The target is an arthropod thymidine kinase: MLDFANKIVCPSQTKGHIQIIFGPMFSGKTTELIRRLRKYQIANHKCLIIKYSHDTRYSEKEISTHDRQTLDAISVATLSHLKNQAENYSVIGIDEGQFFPDVVGFSEEMANIGKIVIVAALDGTYQRKGFSNTLQLVPLAESVIKLTSVCMLCFEDASYTKRIGNETELEVIGGTDKYMAVCRSCYESSSTEPVQVDKLSVSNNIGL

The starting design is an 80-residue minibinder: QRTRAEKMLQKSRILLEFLEQHPSEGNRRRIERIRELIRRYDRSDAAGRQAIGREMLEVFRSAQEEHGSSPEYLRHTARH

Predicted starting complex, target first:
């Protein structure tokens, strides 16, 4: 009846991994994050979405039902504060990952203990400079995608965020400045005027 | 995989969420316009959907003009 020599760690544990969803403003990063979480819920995983709390004076470990129903949500400023609560979930979504200074360490730790971690984040600033914390996730992640938006000036696919106004800090949120999703051409252009569709065709007859 | 018209439909639904939480006369008109464009989108072929996508972009530019400096608008758009 003594089987003390058979302390074998079972290798059949579910392997964790990290997925990254990058994209500019209005590319649908949060929508894609939620879509993936709901697919895991249908596959009988317990899922959590973590949101960044912008007001640390009121940033307790808030738990709320997501408006899309049944998806547990918590708002925090620091991910490590959630380690105990995160143990109850097999899939963890992190929205706005660029705001969490501890996103790399938290994501790697959760993945190493068998959890699926999905991070939605901006990959870079309006200057097309990478956020150090989100870029450091790339070599640790099993999948990375970059979504595109629609260019607010010309209707083409947009990969970049353009700032309208004076130069300021690296923060995405500015008090007086405006930001728009743009394609490469419109990012480099000095014009903020929409591209006129009728400029493209009328005088350029197909050689009648 | 998603066309630019499909991306604009998605953006329009995201924008609608913001506008419904921030009532104003301008936003009421934007809400009405977006809802009309969504109804037309469902009944349209691919070429019509591209034209509707461009009309949706105009509503988006209007909202950007009014709300583009709002911290709440910026957080909403950056998240999505």
């Amino acid at each position: 009846m003594l089987d003390f020599a058979n302390k074998i760690v079972c290798p059949s544990q579910t392997k964790g991994h990290i997925q990254i969803i990058f994209g500019p403003m209005f590319s649908g990063k949060t929508t894609e994050l939620i879509r993936r979480l709901r697919k895991y819920q249908i596959a009988n995983h317990k899922c959590l979405i973590i949101k960044y709390s912008h007001d640390t004076r009121y940033s307790e470990k808030e738990i709320s039902t997501h408006d899309r129903q049944t998806l547990d949500a918590i708002s925090v400023a620091t991910l490590s504060h959630l380690k105990n609560q995160a143990e109850n979930y097999s899939v963890i979504g992190i929205d706005e990952g660029q705001f969490f200074p501890d996103v790399v360490g938290f994501s790697e730790e959760m993945a190493n203990i068998g959890k699926i971690v999905i991070v939605a984040a901006l990959d870079g600033t309006y200057q097309r400079k990478g956020f150090s914390n989100t870029l450091q996730l790339v070599p640790l992640a099993e999948s990375v995608i970059k979504l595109t938006s629609v260019c607010m000036l010309c209707f083409e696919d947009a990969s970049y965020t353009k700032r309208i106004g004076n130069e300021t800090e690296l923060e995405v949120i500015g008090g007086t400045d405006k930001y728009m999703a743009v394609c490469r051409s419109c990012y480099e252009s000095s014009s903020t005027e929409p591209v006129q569709v009728d400029k493209l065709s009328v005088s350029n007859n197909i050689g009648l | 995989q998603r066309t630019r018209a499909e991306k604009m439909l998605q953006k329009s639904r995201i924008l609608l969420e913001f506008l419904e939480q921030h009532p104003s006369e301008g936003n009421r008109r934007r809400i009405e316009r977006i809802r009309e464009l969504i109804r037309r989108y469902d009944r349209s072929d691919a070429a019509g959907r591209q034209a509707i996508g461009r009309e949706m972009l105009e509503v988006f530019r209007s909202a950007q003009e009014e709300h583009g400096s709002s911290p709440e608008y910026l957080r909403h758009t950056a998240r999505h």

The site spans the target's Met25–Thr31 segment, a hydrophobic patch around Val150, Met152 and Phe155 edged by acidic Glu156 and Asp157, and the stretch around Tyr179. All structures and binding effects here are predictions; none are measured. Each trial edits the best design so far, called the reference.

## Trial 1: Q50R/Q64M

In binder helix 3, Gln50 grazes target Phe155, while Gln64 rests on target Met152 and hydrogen-bonds to the Tyr179 backbone. Which is predicted to bind more tightly, Q50R/Q64M or the reference?

The reference, by far. The variant finds no reliable placement, and this trial cannot separate the two edits.

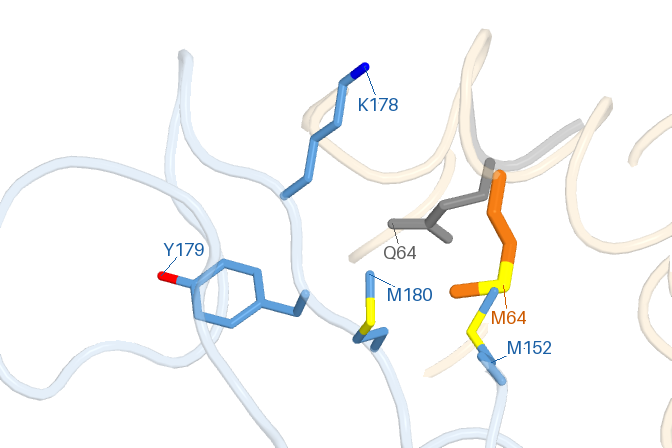
Q64M overlaid on the reference pose near target Met152 and Tyr179, with the old side chain gray, the new orange and target residues blue. Dashes in these pictures mark polar contacts in a single prediction; the description keeps to bonds found in a majority of the models.

## Trial 2: R4L

Arg4, in binder helix 1, hydrogen-bonds to the target's Phe155 backbone and forms salt bridges with Glu156 and Asp157. What is the predicted consequence of R4L for binding?

A steep decline. No convincing pose emerges, plausibly because leucine cannot replace those polar links.

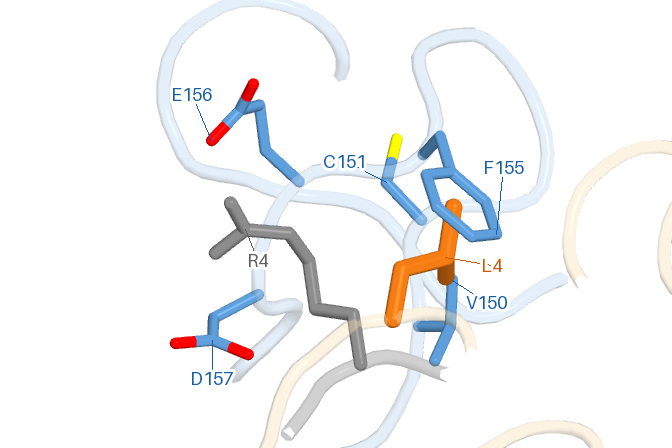
R4L overlaid on the reference pose near target Phe155, Glu156 and Asp157.

## Trial 3: Q50E

Binder Gln50 only brushes target Phe155. Is modelled binding preserved with Q50E?

Preserved and greatly improved, so this becomes the reference. Glu50 still hardly reaches Phe155, and its contacts do not explain the gain. It might steady helix 3 by pairing with binder Arg54, one turn away.

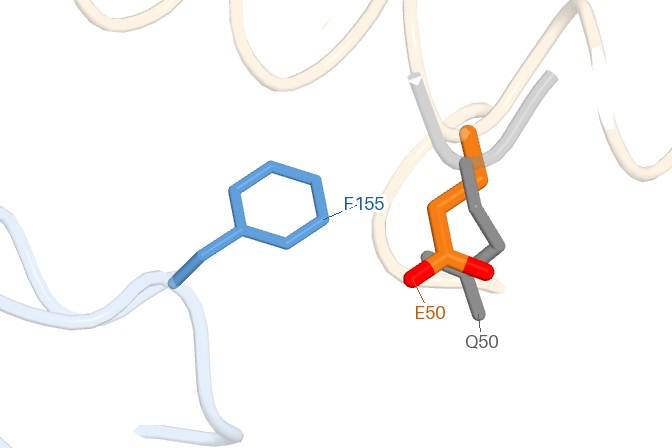
Q50E beside target Phe155.

## Trial 4: K7S

Lys7, in binder helix 1, hydrogen-bonds to target Thr148, lies against Val150 and pairs with Asp157. Is K7S or the reference expected to bind more tightly?

The reference, by a wide margin. Ser7 merely grazes Val150 and seems too short to reach the polar partners.

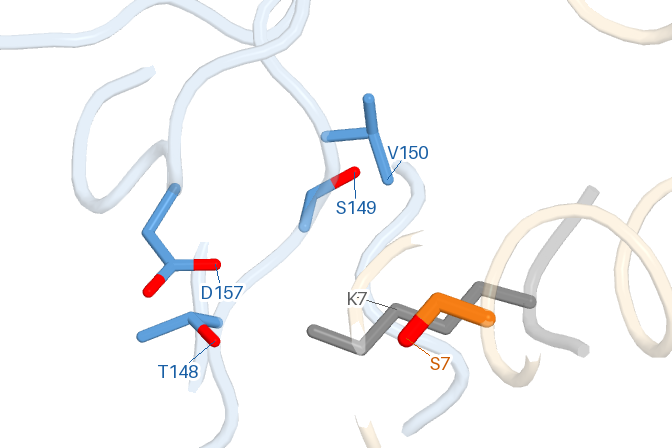
K7S beside target Thr148, Val150 and Asp157.

## Trial 5: H80N

The binder's last residue, His80, touches target Thr30 and hydrogen-bonds to Thr31 and the Gly28 backbone. Does predicted binding hold up with H80N?

No, it falls sharply. Asn80 keeps only the Gly28 bond. The pose shifts and binder Lys7 loses its salt bridge, suggesting effects well beyond the tail.

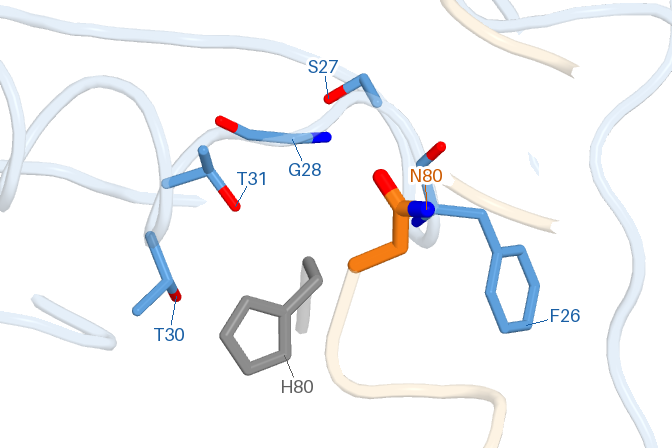
H80N beside target Gly28, Thr30 and Thr31.

## Trial 6: R4A

Binder Arg4 now lies against target Val150 and Phe155–Asp157, still bonding to the Phe155 backbone. What does R4A do to computed binding?

It weakens it greatly. Ala4 touches only Phe155. Since leucine also fares badly, this acidic edge probably favors a long, positive hydrogen-bond donor.

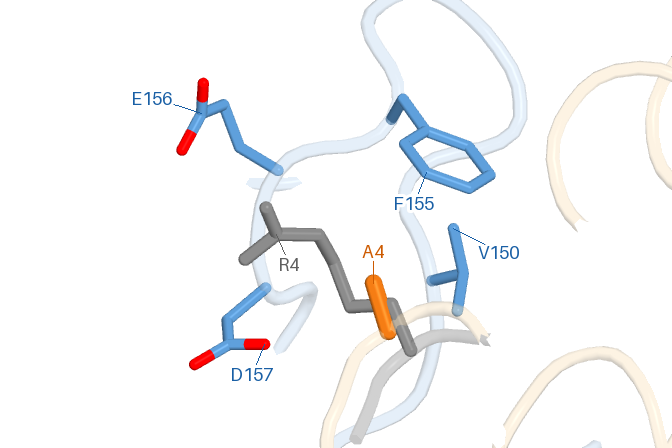
R4A beside target Val150, Phe155, Glu156 and Asp157.

## Trial 7: E50R

Binder Glu50 makes only glancing contact with target Phe155. Is predicted binding preserved when E50R reverses its charge?

No, it is much reduced. The binder adopts another pose, where Arg50 has no lasting target partner. The ordering of glutamate, glutamine, then arginine suggests that charge matters here.

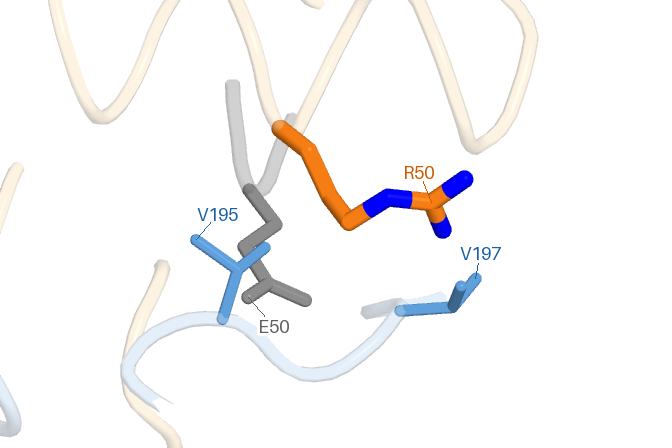
E50R near target Val195 and Val197, with the reference overlaid on the variant's pose.

## Trial 8: A78F

Ala78, in binder helix 4, nestles against target Met25 and Phe26, sharing a backbone hydrogen bond with the latter. Which has the stronger predicted binding, A78F or the reference?

The reference, by a long way. Phe78 contacts target Met25 and Leu122 but loses Phe26. The ring may be too bulky to let the backbone approach this loop.

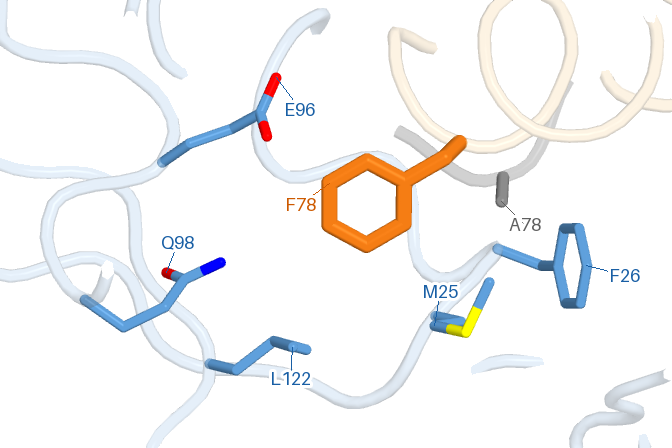
A78F beside target Met25, Phe26 and Leu122.

## Trial 9: K11M

Lys11, in binder helix 1, hydrogen-bonds to the target's Phe26 backbone. What is the predicted effect of K11M?

Improvement. The variant becomes the reference. Met11 settles against target Phe26, Ser149 and Val150, while binder Arg2 gains hydrogen bonds to the target backbone. An uncharged, flexible chain probably suits this largely nonpolar spot.

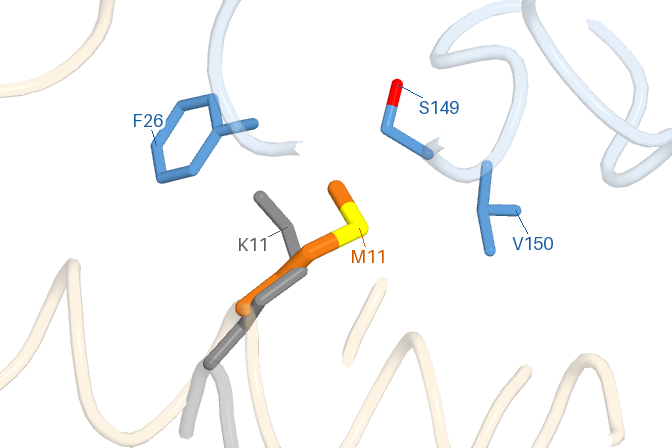
K11M beside target Phe26, Ser149 and Val150.

## Trial 10: K7R

Binder Lys7 runs along target Thr148–Val150, bonding to Thr148 and pairing with Asp157. K7R keeps the charge, so which design is expected to bind more tightly?

The reference, by a large margin. Arg7 retains both polar links but leaves Ser149 and Val150. Apparently the fit matters as well as the charge.

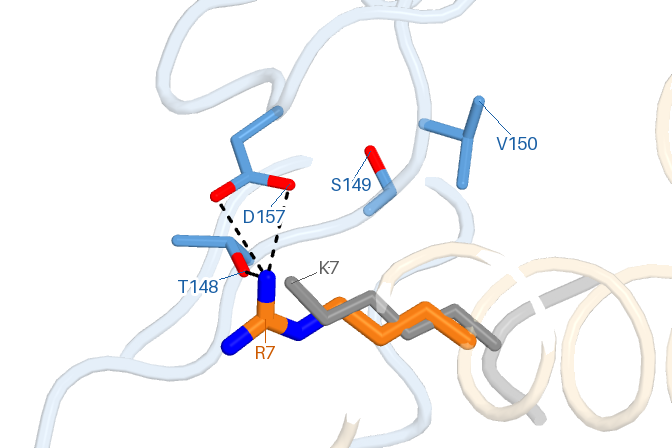
K7R beside target Thr148, Ser149, Val150 and Asp157.

## Trial 11: F60L/H80N

Phe60, in binder helix 3, leans on target Phe26. Binder His80 touches target Thr30 and shares backbone hydrogen bonds with Ser27–Lys29. Is computed binding preserved with F60L/H80N?

Preserved and improved, and both edits enter the reference. Leu60 still meets Phe26, Asn80 keeps the backbone bonds, and binder Gln64 regains target Met152. H80N alone hurt an earlier reference, but F60L is untested alone, so neither edit can take the credit.

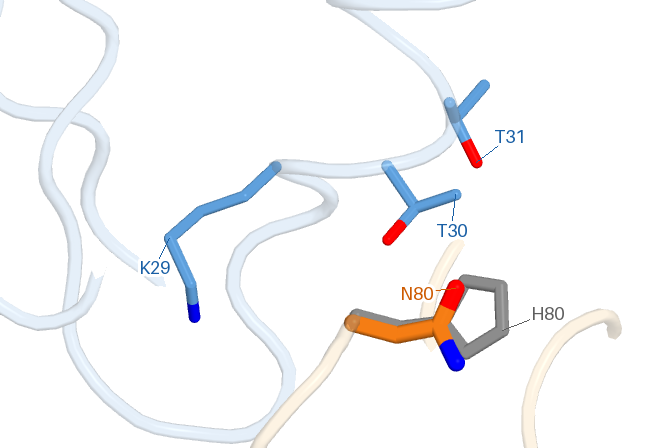
H80N beside target Lys29, Thr30 and Thr31.

## Trial 12: T77P/N80H

Thr77, in binder helix 4, rests on target Phe26 and shares a backbone hydrogen bond with it. Binder Asn80 bonds to the target's Ser27–Lys29 backbone. What does T77P/N80H do to predicted binding?

It lowers it severely, leaving no dependable pose. Proline lacks an amide hydrogen and may distort the helix, though its effect cannot be separated from that of N80H.

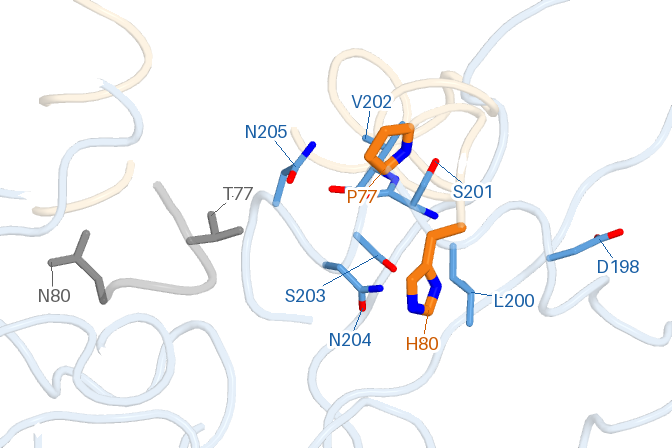
T77P/N80H overlaid on the reference pose, with target Asp198 and Leu200–Asn205.

## Trial 13: E65G/R75N

In binder helix 3, the Glu65 backbone bonds to target Lys178. In helix 4, Arg75 pairs with target Glu96 and bonds to the Tyr52 backbone. Is E65G/R75N or the reference modelled to bind more tightly?

The reference, by far. Gly65 keeps its bond, but Asn75 has no stable target contact. The lost salt bridge could be responsible, as could glycine loosening helix 3.

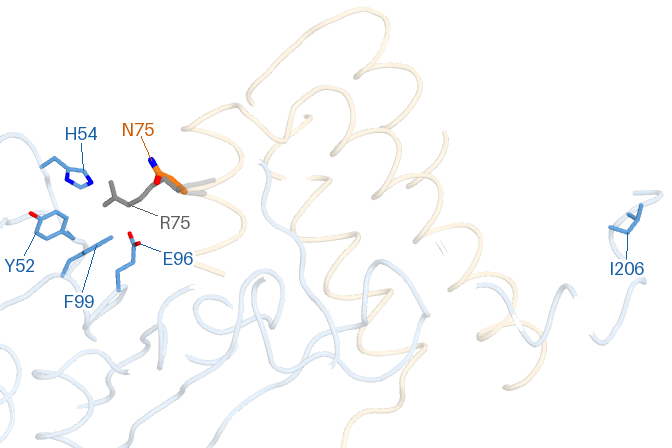
R75N beside target Tyr52, His54 and Glu96.

## Trial 14: G53A/S69G

Gly53, in binder helix 3, skims target Phe155. Ser69, in a binder loop, hydrogen-bonds to the target's Gly175–Asp177 backbone. What change in binding is expected from G53A/S69G?

Essentially none, and the reference stays. Ala53 sits against Phe155, while Gly69 loses the hydrogen bonds. The effects may cancel, or both may be small.

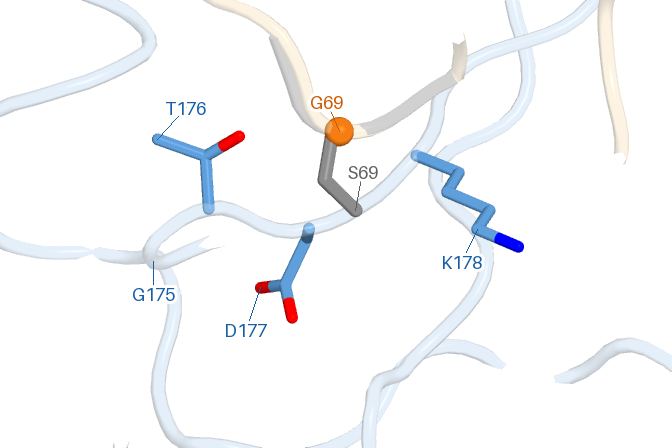
S69G beside target Gly175–Lys178.

## Trial 15: K7L

Binder Lys7 contacts target Ser149 and Val150, with polar links to Thr148 and Asp157. Is predicted binding preserved with K7L?

No, it is reduced. Leu7 keeps only Val150. That contact, faint with serine and absent with arginine, may explain why leucine costs less than either.

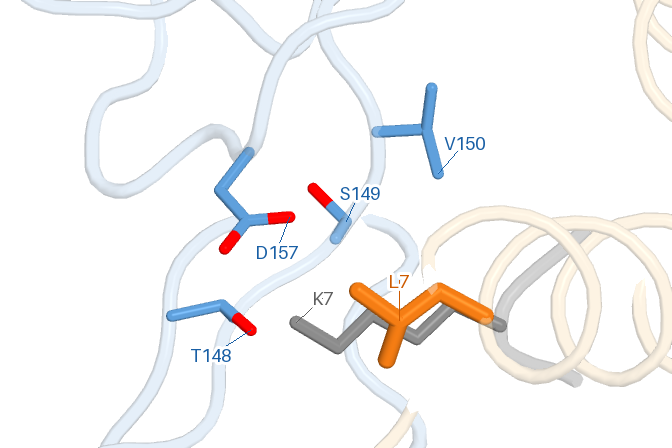
K7L beside target Thr148, Val150 and Asp157.

## The resulting design

The best design carries Q50E/K11M/F60L/H80N and is predicted to bind far better than the start, with a confidently modelled interface: QRTRAEKMLQMSRILLEFLEQHPSEGNRRRIERIRELIRRYDRSDAAGREAIGREMLEVLRSAQEEHGSSPEYLRHTARN

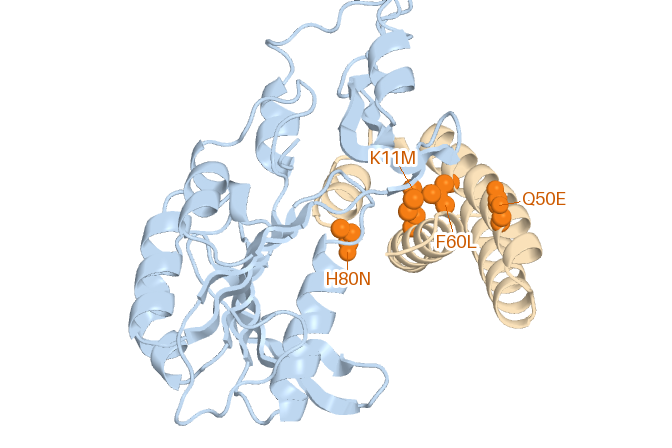
The final complex, with the target pale blue, the binder pale orange and side chains changed from the start as orange spheres.

What does this target want from a binder? In helix 1, the predictions favor Arg4 and Lys7, which combine packing with positive charge near target Glu156 and Asp157, and a nonpolar Met11 between target Phe26 and Val150. In helix 3, they favor glutamate at position 50 and accept Leu60 against target Phe26, at least alongside binder Asn80.

At binder positions 77–80, the models favor a backbone that hydrogen-bonds to target Phe26–Thr30, with a small side chain at 78. Binder Arg75 and Thr77 look worth keeping, although that evidence comes from paired edits. The predictions argue against nonpolar replacements for Arg4, arginine at 50, a bulky ring at 78, and even a charge-preserving swap of Lys7.